Researcher: How does a binder grip a surface where exposed backbone and hydrophobic side chains lie among charges of both signs? That is the problem at this site on a Bacillaceae protein, the JAMM-motif proteasome lid subunit RPN8/RPN11.

The target is: MDNHLKTIYLPAYIEKKMIQHTRECLPYETCGLLSGTTNHITSIWELESEIKHRYRYFVSKEKVDKTMEAVESKREQVLAIYHSHPTAQPVPSKEDILHHPEPQICMLIVSLQAEPVVWQGYTIADGQYYHRPIVIV

The starting nanobody is: QVKLEESGGGLVQAGRSLRLSCAASEHISGPAVIGWFRQAPGKERESVAVIFLDDGEISYADSVKGRFTISRDNAKKTLYLQMNSLKPEDTAVYYCAAFDGGIFYDNSWGQGTQVTVSS

Backbone model:
Amino acid sequence: MDNHLKTIYLPAYIEKKMIQHTRECLPYETCGLLSGTTNHITSIWELESEIKHRYRYFVSKEKVDKTMEAVESKREQVLAIYHSHPTAQPVPSKEDILHHPEPQICMLIVSLQAEPVVWQGYTIADGQYYHRPIVIV
Amino acid sequence: QVKLEESGGGLVQAGRSLRLSCAASEHISGPAVIGWFRQAPGKERESVAVIFLDDGEISYADSVKGRFTISRDNAKKTLYLQMNSLKPEDTAVYYCAAFDGGIFYDNSWGQGTQVTVSS
């Protein structure tokens, strides 16, 4: 079965933490990880970009590795990677698609170009993006 | 993986200049960004000046704009940071780094070179 097509369940309190994290980093892009079991998100991991830039972000391998160790110690797996677009629509750029690690991991983009904040989830496969259902629980 | 070595750090009086160099062990192909970062005692590491290799854009931290200039010499595989009008607040370990972009890609960091600015 192709898990990158399954609906992801996102708790409302985690959605709020994600949005707040992206607001706190304005006017710059930021990112983080959402982890859980199967298709249910249970944890959020805010990451800090190595640069302050309006449409680019990078996280060091050591920061990612430390976070992945913490995810594994909770017996969870990464279900989504989120990042923010401070001034753009919540649509993947070519760079977002190119650097996305695996189709199983959802790409979640939070757009802060306007209020209210909107976000979209995507499956990234074969150089293309497809909407992925995410349900708030 | 490319190795990066910084040099040129030291003790300098406020108002003076230093030039940092970062030598790469081999030709760098493919990283999305290369640049200088610094970490002052008790503070988190911050970007100072970076070059985005896809379009050549240069970005500076607000605290160094107009005083610092990043440049590189591709023939020598060397990245430079010209630091003018140094202030005590510029005291930090300065790191050269290269990133491929996003998260989940390899990056390279130098070991750092200390810059100390005395008043």

Modeller: All structures and binding outcomes here are predictions, and none of these binders has been made or assayed. Numbering runs sequentially along each chain rather than by an antibody scheme, and substitutions are always in the binder.

Researcher: Does N107D, in CDR3, favour or disfavour binding?

Modeller: It is predicted to favour binding strongly, and becomes the baseline. Aspartate keeps asparagine's hydrogen bond to the backbone of target K61, and both it and binder D106 now rest against that lysine. Binder R45 loses a salt bridge to target E62, but placing negative charge near the lysine plausibly outweighs that.

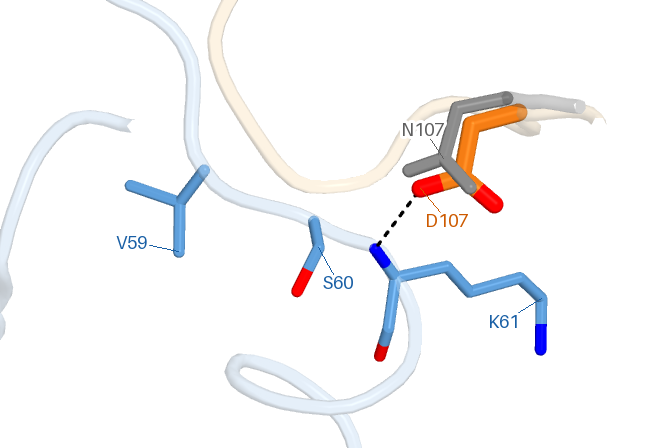
N107D, with the old side chain in gray, the new in orange, and target V59, S60 and K61 in blue. These views use one predicted model apiece and draw its polar contacts as dashes; the text follows the consensus of the predictions, so the two can differ.

Researcher: Following V33M in CDR1, how does the binder compare with the baseline?

Modeller: It is expected to bind comparably, so valine stays. Methionine gives up valine's contact with target F58 and only grazes target R56. Binder D107 picks up F58, which may compensate.

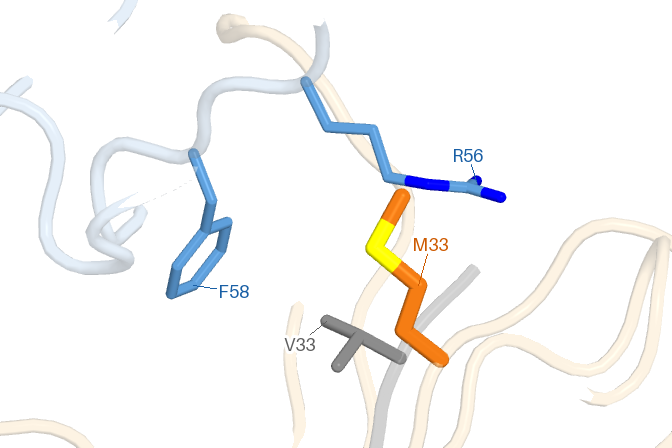
V33M beside target R56 and F58.

Researcher: Is F104V with Y105W, both in CDR3, better, worse or a tie?

Modeller: Far worse in the prediction, and neither is kept. Binder F104 sits among target L33, V64, M68, I81 and P101, whereas valine lies along target F58, V59 and S60, bonding backbone to backbone with V59. Tryptophan takes over part of the vacated hydrophobic patch, abandoning tyrosine's hydrogen bond and packing with target H99. Either substitution could be responsible.

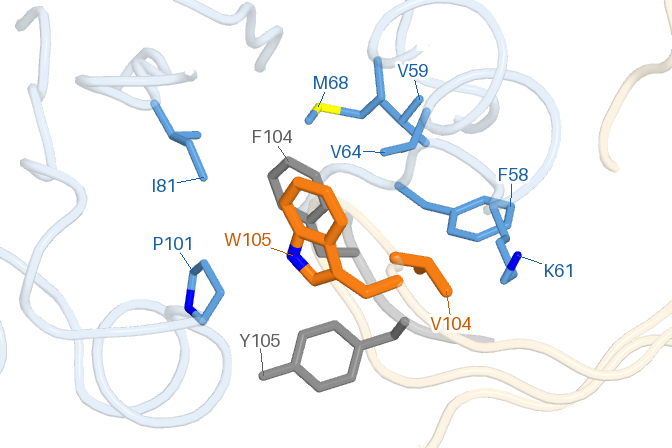
F104V and Y105W among target F58, V59, V64, M68, I81 and P101.

Researcher: Does D54S in CDR2, together with F104T, enhance affinity?

Modeller: No, predicted affinity is comparable, and the baseline stands. Serine gives up a salt bridge to target R56 but turns a like-charge encounter with target E95 into a hydrogen bond. Threonine leaves the hydrophobic patch for a backbone bond with target V59 and contact with target S60 and K61. These trades may cancel.

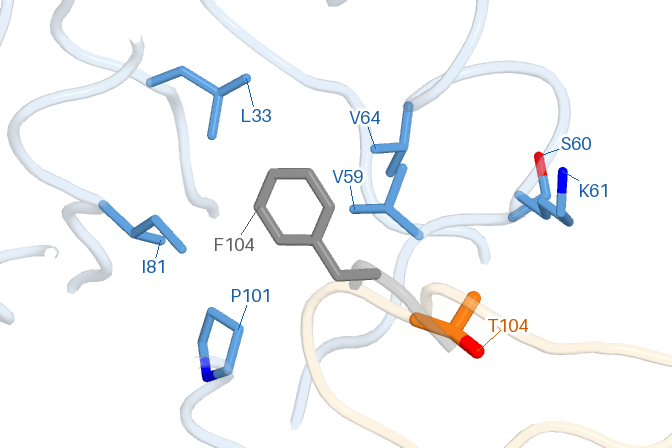
F104T with target L33, V59, S60, K61, V64, I81 and P101.

Researcher: Is F52W in CDR2 with G101Y in CDR3 an upgrade or a downgrade?

Modeller: A predicted downgrade, so both are dropped. Tryptophan meets target I51, H53 and R56, as phenylalanine does. Where glycine only brushes the surface, tyrosine lies against target R56, E95 and H99 and hydrogen-bonds to E95. Binder V33 and F99 lose contacts, however, so the added bulk may unsettle the surrounding fit.

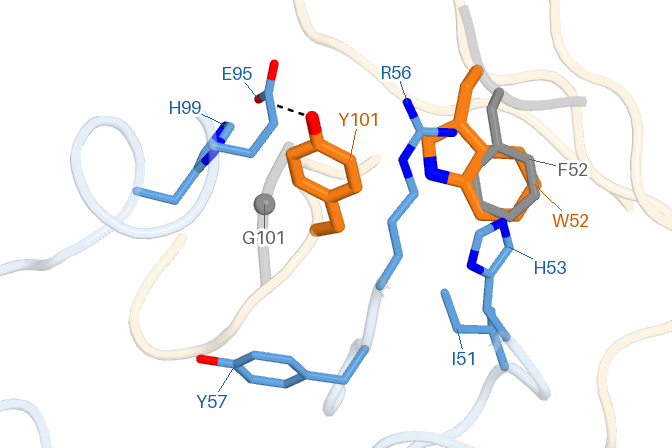
F52W and G101Y near target I51, H53, R56, E95 and H99.

Researcher: Does pairing D54S with F104S favour or disfavour binding?

Modeller: It favours binding as modelled, and both enter the baseline. Binder S54 again hydrogen-bonds to target E95. S104 leaves the hydrophobic patch to lie against target F58 and S60 and pair with the V59 backbone, while binder G102 gains a backbone bond to target Y57. This mutant differs from the threonine version only at 104, suggesting that a small, unbranched side chain suits this backbone pairing better. The contribution of D54S is not isolated.

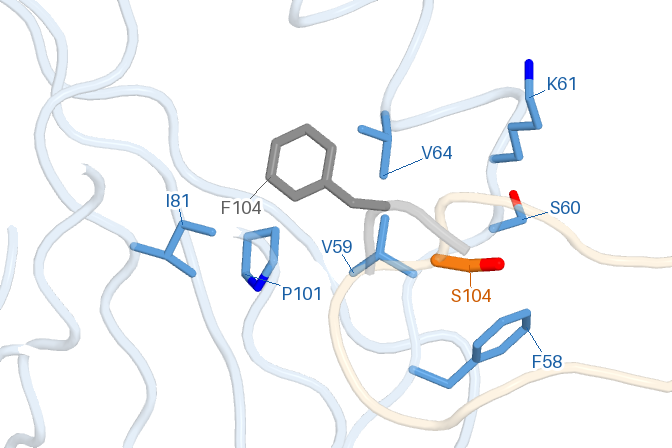
F104S with target F58, V59, S60, V64, I81 and P101.

Researcher: How does E57R, in CDR2, compare with that baseline?

Modeller: It is predicted to bind worse, so glutamate stays. Glutamate hydrogen-bonds to target H53 and Y55 and forms a salt bridge with target R56. Arginine holds no lasting contact, probably because it cannot accept those bonds and brings positive charge toward another arginine.

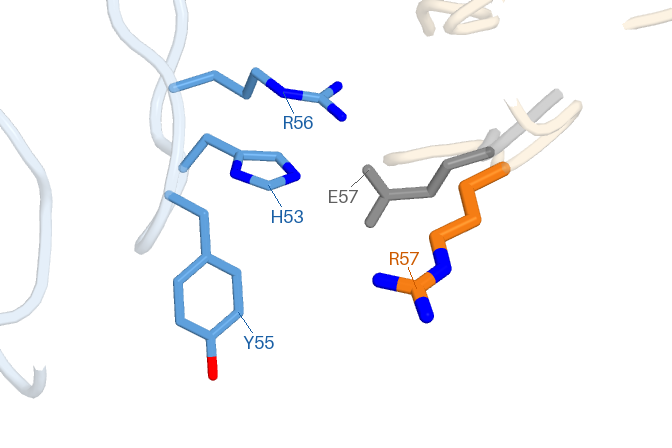
E57R beside target H53, Y55 and R56.

Researcher: Better, worse or a tie for G102I in CDR3?

Modeller: Much worse by prediction, and glycine is retained. Glycine pairs with the backbones of target Y57 and V59. Isoleucine touches target Y57 and H99 but keeps only the V59 bond. In the binder's framework, F37 loses target E50 and I51, and R45 loses its salt bridge to E50. A bulky side chain here seems to disturb how the whole binder sits.

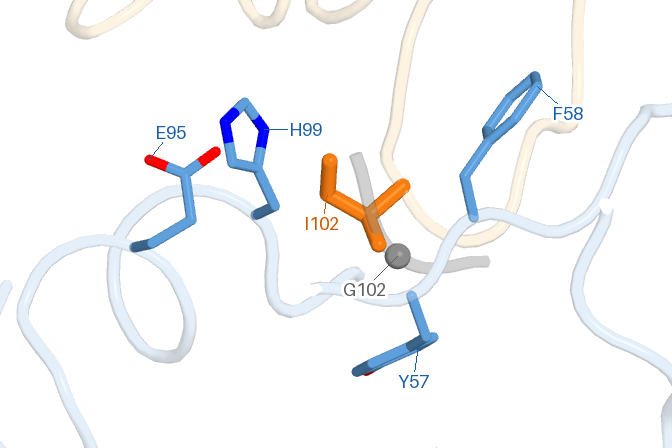
G102I with target Y57, F58, E95 and H99.

Researcher: Does the CDR3 mutant with F99S and D100S show enhanced affinity?

Modeller: No, computed affinity is similar, and neither is adopted. Binder S99 still touches target F58, while S100 swaps packing against target H99 for a backbone hydrogen bond to it. Binder S104 gains a hydrogen bond and S54 loses one. The ring at binder position 99 appears dispensable in this pairing.

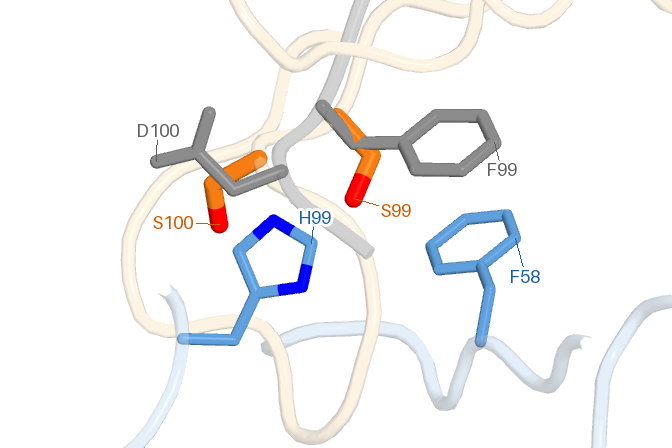
F99S and D100S beside target F58 and H99.

Researcher: Is G101L with I103P, also in CDR3, an upgrade or a downgrade?

Modeller: A large predicted downgrade, so the baseline holds. Leucine reaches target F58, but proline loses isoleucine's hold on target Y57, V59 and V64, and the binder shifts position. Proline restricts the backbone and lacks an amide hydrogen, which could disrupt this paired stretch, though this mutant alone cannot assign blame.

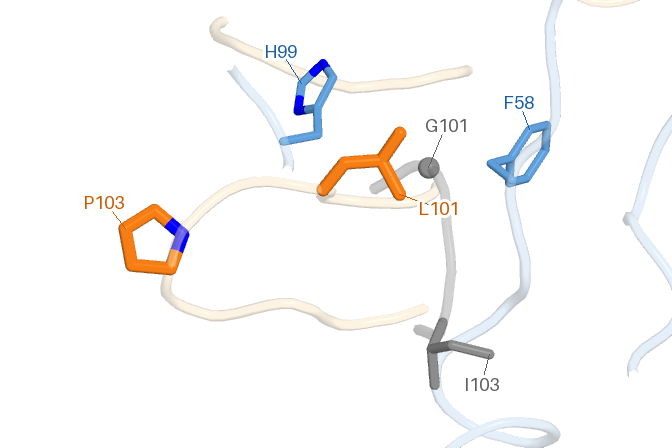
G101L and I103P near target F58 and H99, with the old binder superimposed on the new pose.

Researcher: Does G101L with I34V, in CDR1, favour or disfavour binding?

Modeller: It is expected to favour binding, and both are carried forward. Where glycine only skims target Y57 and H99, leucine settles against target R56 and H99. Binder position 34 makes no stable contact either way, so leucine is the likelier contributor, although an indirect effect of valine is possible. This also points to proline as the trouble in the previous mutant.

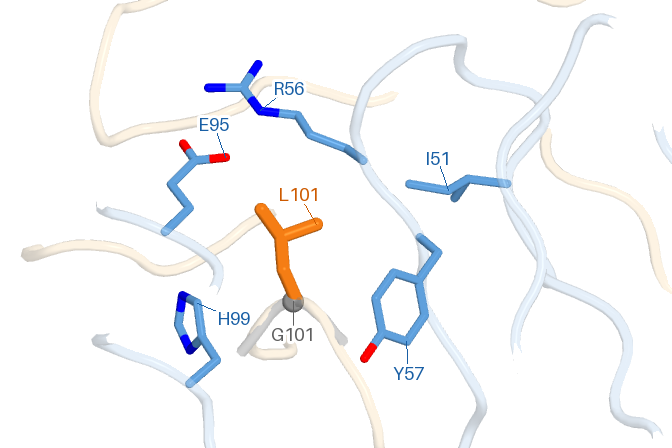
G101L among target I51, R56, Y57, E95 and H99.

Researcher: Following S104I, how does the binder compare?

Modeller: Its modelled binding is worse, and serine stays. Isoleucine loses the backbone bond to target V59 and the packing against target F58 and S60, making only glancing contact with V59 and H99. Like valine and threonine, it branches at the beta carbon, which may crowd this part of CDR3.

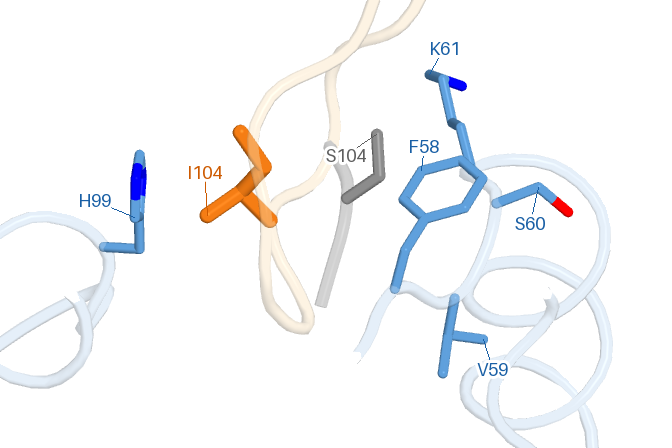
S104I with target F58, V59, S60, K61 and H99.

Researcher: How would you tag P31D in CDR1 with D100Y in CDR3: better, worse or tie?

Modeller: A predicted tie, leaving the baseline unchanged. Aspartate keeps proline's contact with target L98 but not with target H99. Tyrosine lies against H99 just as the residue it replaces does, so its ring finds no new partner. Binder S54 also loses a hydrogen bond to target R56.

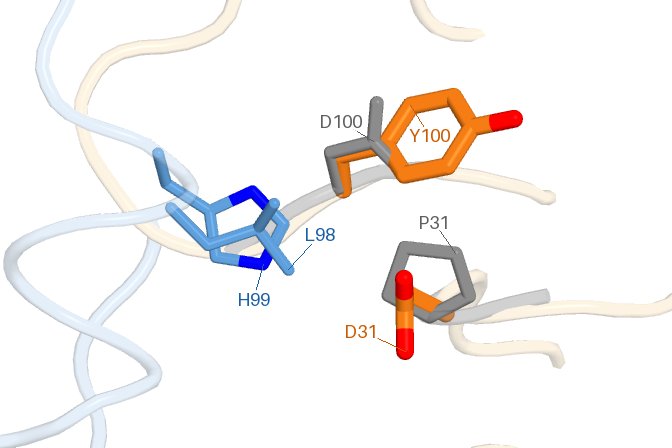
P31D and D100Y beside target L98 and H99.

Researcher: Does Y105L enhance affinity?

Modeller: No, expected affinity is about the same, and tyrosine remains. Its packing against target P101 gives way to leucine's faint contact with target K61 and P101, suggesting that the ring contributes little in this baseline.

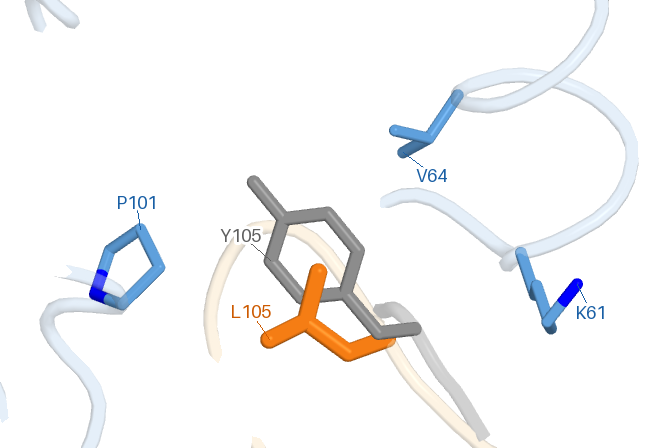
Y105L near target K61, V64 and P101.

Researcher: Is D106N, in CDR3, an upgrade or a downgrade?

Modeller: Neither; it is a sideways move in the prediction and is not kept. Aspartate only grazes target K61 here, and asparagine has no steady partner, so this charge seems to matter little.

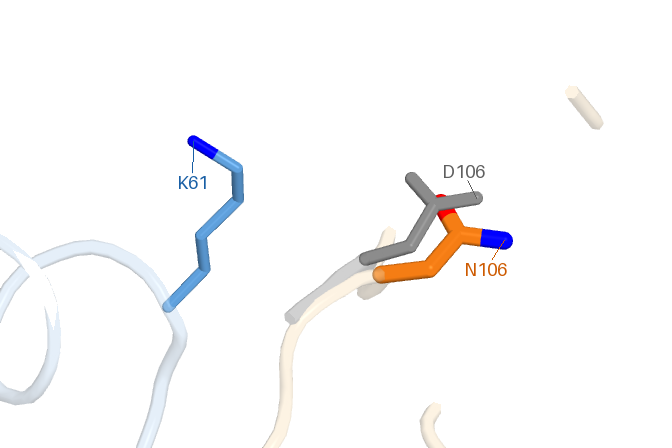
D106N beside target K61.

Researcher: Does D100Q with Y105D favour or disfavour binding?

Modeller: It is predicted to do neither, so the baseline stays. Glutamine preserves the packing against target H99, while aspartate gives up target P101 and scarcely reaches target K61. Both CDR3 positions again look tolerant.

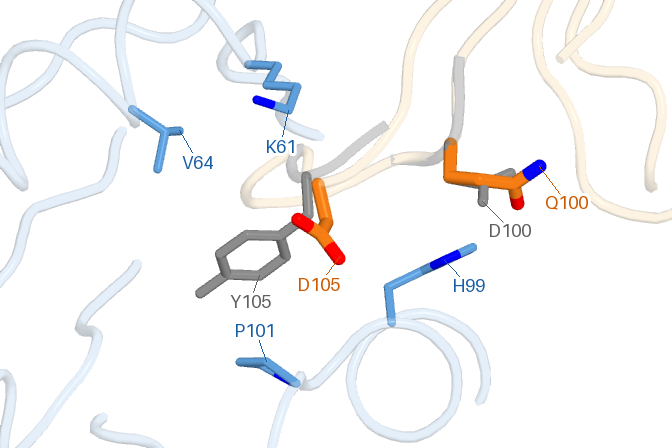
D100Q and Y105D with target K61, V64, H99 and P101.

Researcher: Which design is best overall?

Modeller: The one carrying I34V, D54S, G101L, F104S and N107D. It is predicted to bind far better than the starting nanobody, with a confidently modelled interface.

Its sequence is: QVKLEESGGGLVQAGRSLRLSCAASEHISGPAVVGWFRQAPGKERESVAVIFLSDGEISYADSVKGRFTISRDNAKKTLYLQMNSLKPEDTAVYYCAAFDLGISYDDSWGQGTQVTVSS

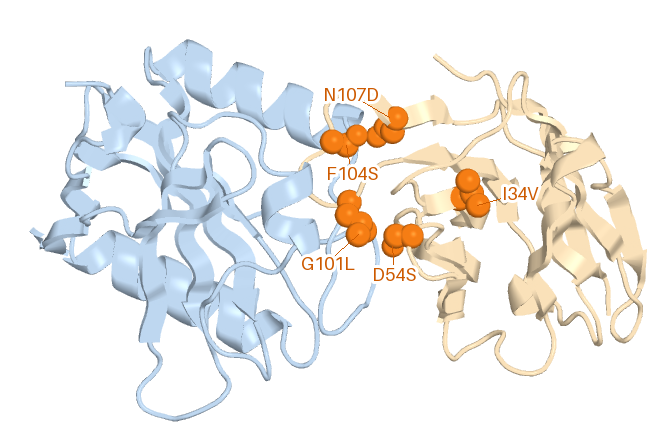
The whole final complex, with the target pale blue, the binder pale orange, and side chains that differ from the start as orange spheres.

Researcher: What does this target want from a binder?

Modeller: The predictions favour a CDR3 that pairs with the backbone of target Y57 and V59. That means glycine at binder position 102, a small, unbranched serine at 104, and isoleucine between them reaching target V64 and I81. Leucine at 101, favoured alongside I34V, covers target R56 and H99.

They also favour acidic side chains at binder 107, beside target K61, and at binder 57, beside target R56. A neutral serine at 54, favoured together with F104S, faces target E95. Binder F37, F52 and W109 supply aromatic packing around target I51 and F58, though their individual importance is not established.

Binder positions 33, 100, 105 and 106 appear more forgiving. The predictions argue against arginine at 57, bulk at 102 and beta-branching at 104, and, with less certain attribution, against proline at 103 or enlarging 52 and 101 together with aromatic rings.